The starting design was a 63-residue minibinder modelled against a CopG-like ribbon-helix-helix domain-containing protein from Cyanophyceae.

Target sequence: MKRLAGYLPDPVFEYLEKWAEEENRSLSSLVGFVLERAVRERQKERGETMPSKSEPLPDYKNLAQVVMHHLSKLVDSGKFPNGRLKELMSGAAPTEVEVLRIALICGLTEEYVSSLPLNGGSNAKSTSRTK

Starting binder: SPEAEALLAQGFRRVPVGDAERFAGYTADELSRIFARELARYFADDPGLVEAAKKVRFLVEDD

Here is the predicted structure of the unmutated complex.
């Protein structure tokens, strides 16, 4: 019989331990619940990977194209300040949180979003602006 | 297993989840990525926790 086990770094372990305590459940039960919910969310995305509109292909040249193509979704999510999306479209490097949020909102994988180059080496805009 | 031993040596904490058949259709690597993504929903703007969540590994272990 095959068993699944999770191997958690301390910060994640401690976070989930507090959460389990708050819900009066074991850590094992909570990890299983979060994973099961995550799988359910992944299945939901696969059913919606083809929105009825226009985003059928995951063949973006860079991160800025992803942000531009999904701009309304990203704005509507409320997870990005207005100026932040503009920075990302201009070639700013995303944080790891932003990579995860873009992947979730746009129906892409974290690995794919992380692998995209930034906006073509935006030297014209990133030349030193002394402040 | 060698993978589990390496994770334990790095200080990772083992948490049993249960029967691997609960997640048939997904590889351990895919489950690891999906789990990290779900945790990001709870971690909000804490990139340290998001980075840590990306290190989570699930392994299928023989009984």
């Amino acid at each position: 019989m095959k068993r699944l086990a999770g191997y958690l770094p301390d910060p994640v372990f401690e976070y989930l331990e507090k959460w389990a305590e708050e819900e009066n459940r074991s850590l094992s039960s909570l990890v299983g619940f979060v994973l099961e919910r995550a799988v359910r969310e992944r299945q939901k995305e696969r059913g919606e990977t083809m929105p009825s509109k226009s985003e059928p292909l995951p063949d973006y040249k860079n991160l800025a194209q992803v942000v531009m193509h999904h701009l309304s979704k990203l704005v509507d999510s409320g997870k990005f300040p207005n100026g932040r999306l503009k920075e990302l479209m201009s070639g700013a490097a995303p944080t790891e949180v932003e990579v995860l949020r873009i992947a979730l909102i746009c129906g892409l994988t974290e690995e794919y979003v992380s692998s995209l180059p930034l906006n073509g080496g935006s030297n014209a805009k990133s030349t030193s602006r002394t402040k | 297993s060698p993978e589990a031993e390496a994770l334990l040596a790095q200080g990772f904490r083992r948490v049993p989840v249960g029967d691997a058949e609960r997640f048939a259709g997904y590889t351990a690597d895919e489950l690891s990525r999906i789990f990290a993504r779900e945790l990001a929903r709870y971690f909000a703007d804490d990139p340290g926790l998001v980075e840590a969540a990306k290190k989570v590994r699930f392994l299928v272990e023989d009984d």

The binder's two strands flanked the target's strand, Lys2 to Leu8, and paired with it through backbone hydrogen bonds. Its first helix leaned on target Tyr7, while its second lay along the target helix bearing Val34, Leu35, Ala38 and Val39. Every structure and binding effect described here was predicted by computation, not measured. Each design was made from the best one so far, called the template.

Leu39→Arg + Lys54→Leu, in the binder's second and third helices, was predicted to bind about as well as the start. Leu39 had touched target Leu16, whereas the arginine lay against target Leu100. Lys54 had no steady partner, and its replacement only grazed target Glu96. Small gains and losses elsewhere may have cancelled, and neither edit was kept.

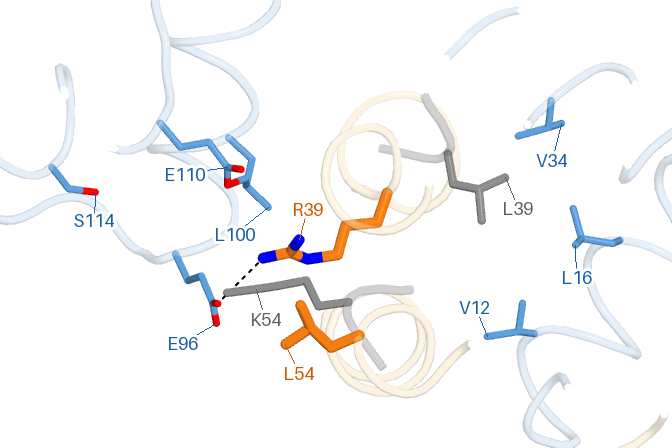
Leu39→Arg + Lys54→Leu near target Leu16, Glu96 and Leu100, with old side chains in gray, new ones in orange and target residues in blue. In every panel, a dashed line is a polar contact in that particular model; some don't hold up in repeat predictions, and the text doesn't count them.

Val15→Ser + Leu39→Ala was computed to be neutral and was not carried forward. In the first strand, Val15 had nestled among target Leu8, Phe13, Leu27, Ser28 and Val31. Serine kept the backbone hydrogen bond to target Gly6 but, of that pocket, touched only Leu27. Ala39 gave up target Leu16 and just brushed Val34. The contacts do not explain why so much lost packing was tolerated.

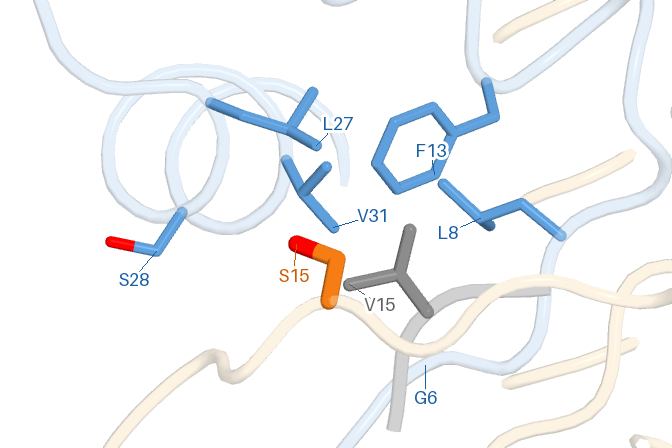
Val15→Ser among target Gly6, Leu8, Phe13, Leu27, Ser28 and Val31.

With Glu38→Ile, in the second helix, the design was expected to be a stronger binder, and it became the template. Glutamate had rested on target Val34 and Ala38 and formed a salt bridge with Arg37. Isoleucine packed against target Arg37 and Ala38, while binder Arg41 gained a salt bridge to target Glu96 and binder Tyr26 reached target Arg42. A nonpolar side chain probably suited this spot because partly burying a carboxylate can cost more than a salt bridge repays.

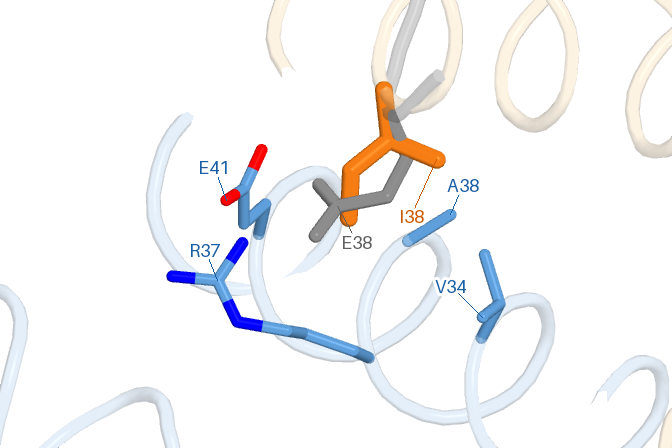
Glu38→Ile beside target Val34, Arg37, Ala38 and Glu41, with the old binder superimposed on the new pose.

Val60→Asp, in the second strand, was predicted to bind worse and was dropped. Valine had lain against target Lys2, but aspartate lost that contact and scarcely reached target Arg3 and Leu4. It formed no salt bridge despite the basic neighbors, so the edit likely gave up nonpolar packing for an uncompensated charge.

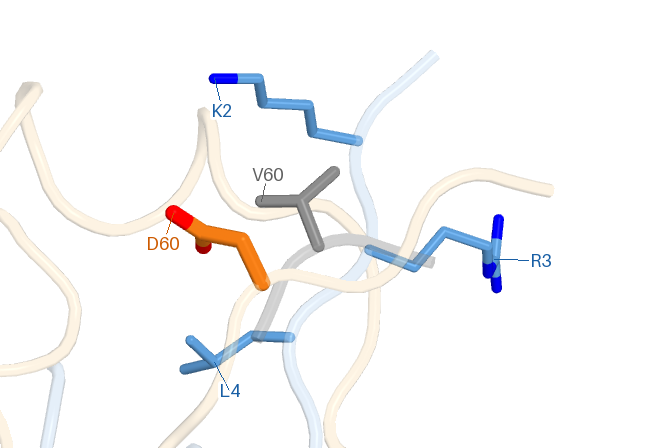
Val60→Asp alongside target Lys2, Arg3 and Leu4.

Phe35→Asn + Glu61→Phe left predicted binding about the same, and the template stood. In the second helix, Phe35 had covered target Val31, Val34 and Leu35, of which asparagine retained only Leu35. In the second strand, Phe61 kept the backbone pairing with target Arg3 but exchanged glutamate's hydrogen bond to Tyr7 for packing against Arg3 and Ala5. One edit may have offset the other, though neither was tried alone.

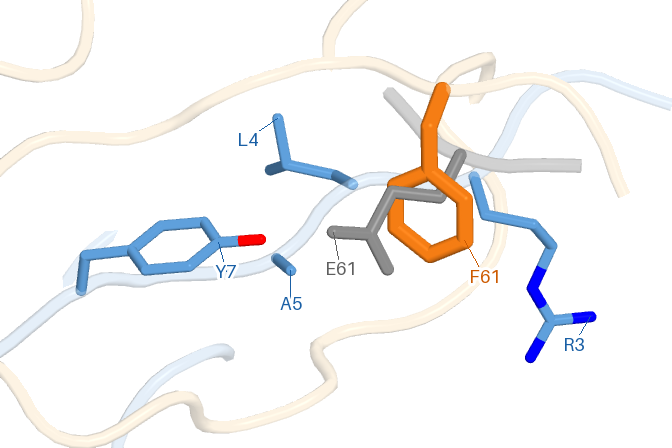
Glu61→Phe with target Arg3, Leu4, Ala5 and Tyr7.

The pair Arg41→Asp + Asp63→Ser was computed to be unfavorable and was discarded. From the second helix, Arg41 had formed salt bridges with target Glu41 and Glu96, whereas aspartate found no lasting contact. Binder Arg37 also lost its bridge to target Glu45. At the binder's end, Ser63 preserved the backbone bond to target Met1 and added another hydrogen bond there. Charge reversal near acidic target residues seemed the likelier cause, but the edits were not separated.

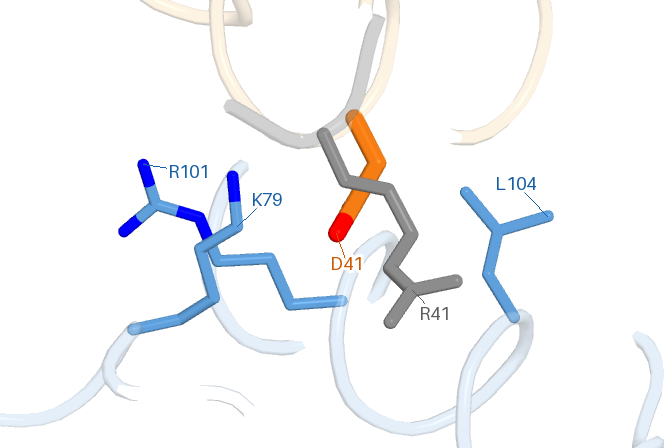
Arg41→Asp with target Lys79, Arg101 and Leu104, the old binder overlaid on the new pose.

Arg37→Lys + Arg57→Lys was predicted to bind far better, and both edits joined Ile38 in the template. In the second helix, binder Arg37 had bridged to target Glu45 while sitting close to the like charge of target Arg42. Lysine kept the bridge without that close approach. In the second strand, either residue at position 57 made the same backbone bond to target Tyr7. Elsewhere, binder Ile38 and Arg41 gained contact with target Leu100, and Arg41 let go of target Glu96. Reduced repulsion and new packing were plausible reasons, although the gain could be assigned only to the pair.

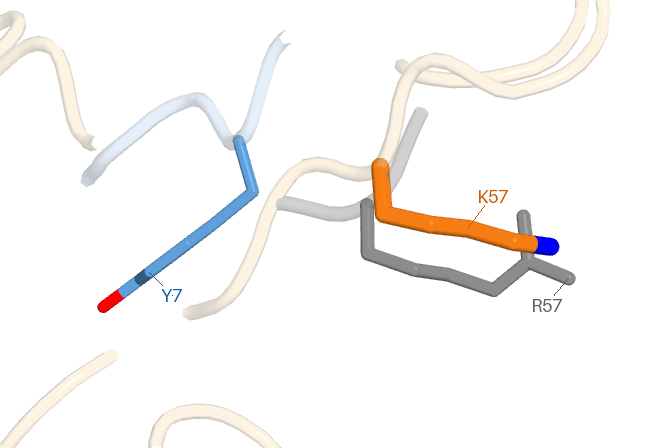
Arg57→Lys next to target Tyr7.

For Leu8→Phe + Arg14→His, computed binding hardly moved, and neither edit was retained. Phenylalanine in the first helix touched target Tyr7 as leucine had. Histidine in the first strand also stayed against Tyr7, but lacked arginine's hydrogen bond to it and its contact with target Ala5. That hydrogen bond appeared dispensable, at least in this combination.

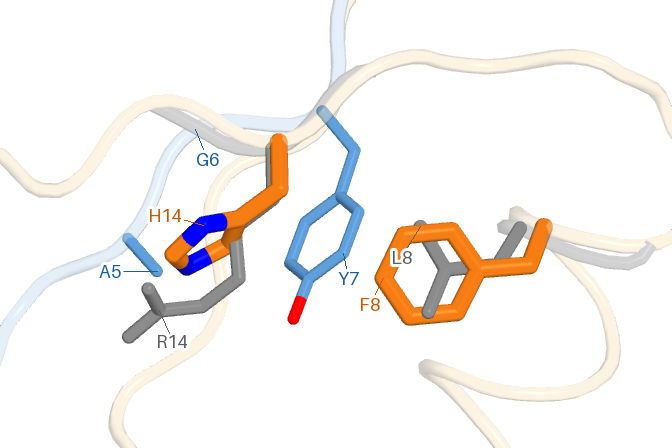
Leu8→Phe + Arg14→His around target Ala5, Gly6 and Tyr7.

The design with Leu8→Lys + Glu61→His was expected to be neither stronger nor weaker as a binder and was set aside. Lys8 still leaned on target Tyr7, presumably through its aliphatic stem. His61 reproduced glutamate's backbone bond to target Arg3, along with its hydrogen bond and packing with Tyr7. Different side chains seemed able to do the same jobs.

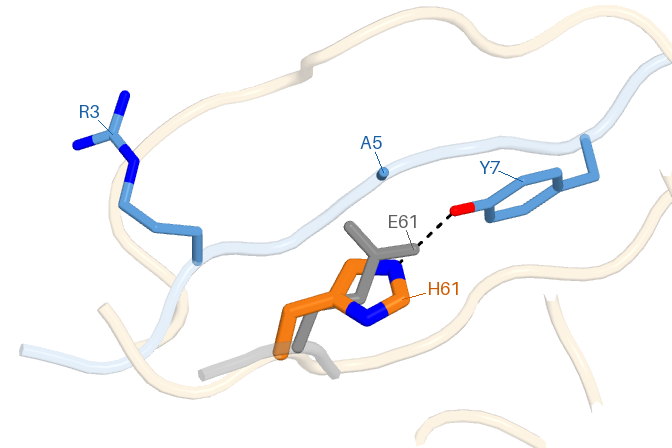
Glu61→His facing target Arg3, Ala5 and Tyr7.

Lys57→Ser made no appreciable difference to predicted binding, so lysine stayed. Both residues met target Tyr7 through a backbone hydrogen bond, which needs no particular side chain. This tolerance hinted that the earlier gain from two lysines owed more to position 37, without proving it.

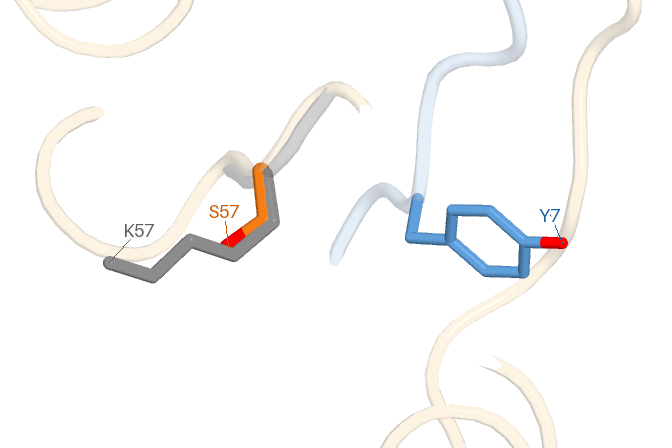
Lys57→Ser beside target Tyr7.

In the third helix, Ala52→Gly was computed to be neutral and was not adopted. Alanine had rested on target Pro11, while glycine only skimmed Pro9 and Val12. Binder Leu49 picked up target Val12, which may have made up for the missing methyl group.

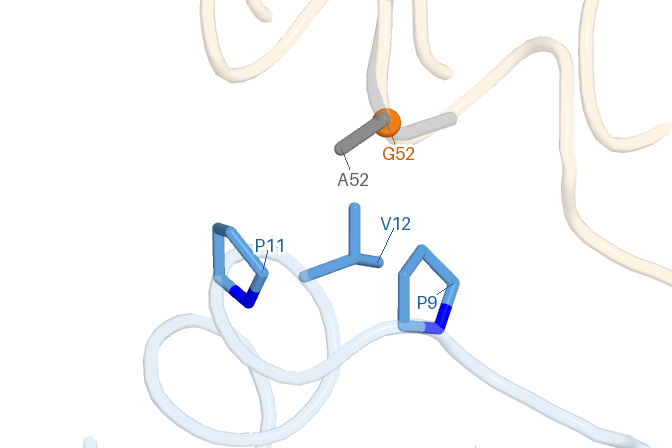
Ala52→Gly near target Pro9, Pro11 and Val12.

Ile38→Leu was predicted to bind on a par with the template, which kept isoleucine. Leucine held the same contacts with target Arg37, Ala38 and Leu100 and added Val34. The site apparently accepted either branching pattern in a hydrophobic side chain of this size.

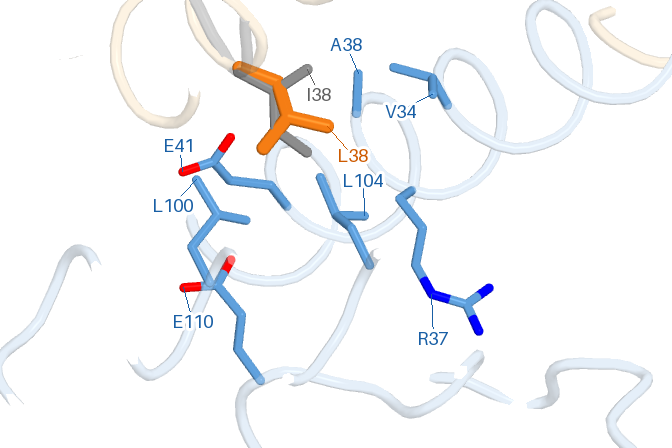
Ile38→Leu amid target Val34, Arg37, Ala38 and Leu100.

Pro16→Glu + Phe23→Tyr gave what was expected to be a much weaker binder, and both edits were rejected. In the first strand, Glu16 kept the backbone hydrogen bond to target Ser28 and added a salt bridge to Arg3. In the following loop, Tyr23 retained phenylalanine's contacts with target Leu4, Leu35, Glu36 and Val39 and hydrogen-bonded to Glu36. However, binder Arg22, Ile38 and Tyr42 lost hold of target Gly32, Leu100 and Tyr15, respectively. Losing proline's rigidity or placing a hydroxyl in a largely nonpolar pocket could have outweighed the new polar bonds.

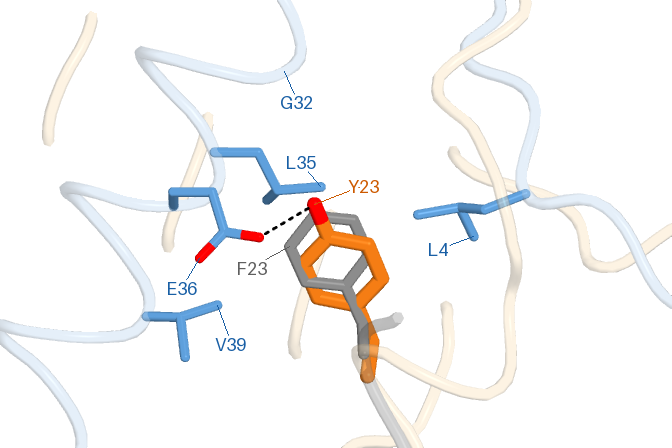
Phe23→Tyr with target Leu4, Gly32, Leu35, Glu36 and Val39.

Gly11→His, in the loop before the first strand, had essentially no computed effect and was left out. Histidine, like glycine, made only glancing contact with target Asp10, consistent with a position on the fringe of the interface.

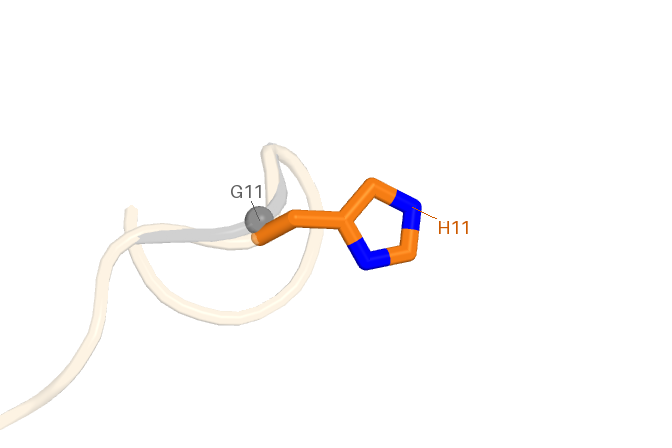
Gly11→His, with no target residue near enough to be drawn.

Ile38→Thr + Arg41→Lys was computed to be strongly unfavorable, leaving the template unchanged. Threonine touched target Val34 and Ala38 but lacked isoleucine's contacts with Arg37 and Leu100. Lys41 kept the salt bridge to target Glu41, while losing arginine's bridge to Glu110 and its contact with Leu100. Neighboring binder Tyr42 also lost target Tyr15, Lys79 and a backbone hydrogen bond to Arg101. The two smaller side chains probably loosened this stretch of helix from the target, in shares that remained unknown.

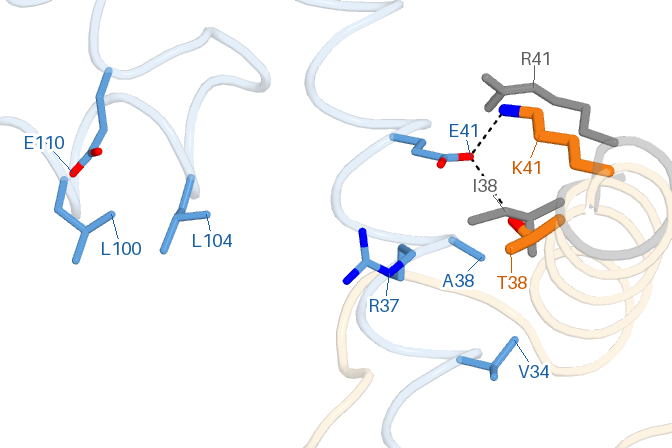
Ile38→Thr + Arg41→Lys opposite target Val34, Arg37, Ala38, Glu41, Leu100 and Glu110.

With Phe43→Leu, at the end of the second helix, the design was predicted to bind far worse, and phenylalanine was kept. Leucine still touched target Tyr15, so the direct contact did not explain the drop. Binder Tyr42 lost Tyr15 and gained target Leu100, while binder Arg41 lost Leu100. The aromatic ring may have helped hold its neighbors in place.

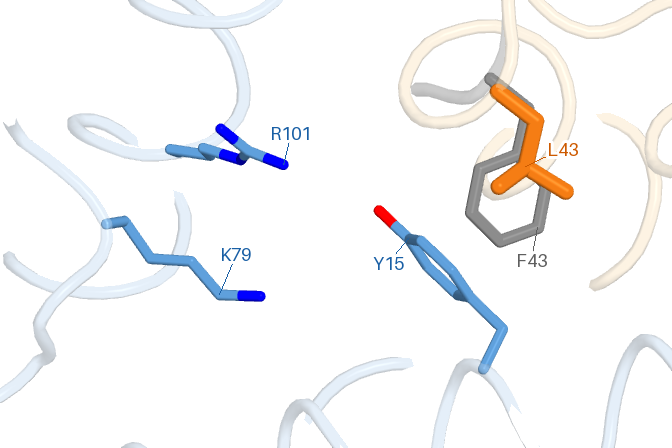
Phe43→Leu with target Tyr15, Lys79 and Arg101.

The best design overall carried Arg37→Lys + Glu38→Ile + Arg57→Lys. It was predicted to bind far better than the start, and its interface was modelled with confidence.

Final binder: SPEAEALLAQGFRRVPVGDAERFAGYTADELSRIFAKILARYFADDPGLVEAAKKVKFLVEDD

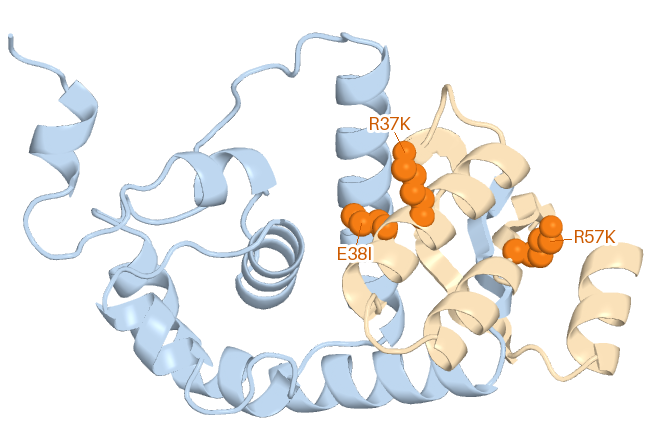
The whole final complex, with the target in pale blue, the binder in pale orange and side chains that differ from the start as orange spheres.

Taken together, the predictions favored a binder that paired with both edges of the target's strand and laid a well-packed helix across its helical surface. Along that binder helix, they preferred isoleucine or leucine at 38 and phenylalanine at 43, near target Tyr15. The best design also had lysine at 37, reaching target Glu45 while avoiding Arg42, and arginine at 41, meeting target Glu41, Glu110 and Leu100, though both were tested only in paired edits. Binder Tyr42, never edited, made broad contact, and its hold on target Tyr15 vanished in every large predicted loss. Binder positions 8, 11, 52, 57 and 61 tolerated the replacements tried.

The predictions argued against aspartate in place of the nonpolar Val60 and against shrinking Phe43 to leucine. They also disfavored the combinations that put an acid at 41, set Thr38 beside Lys41, or replaced Pro16 and Phe23 with more polar residues, even where new hydrogen bonds or salt bridges formed.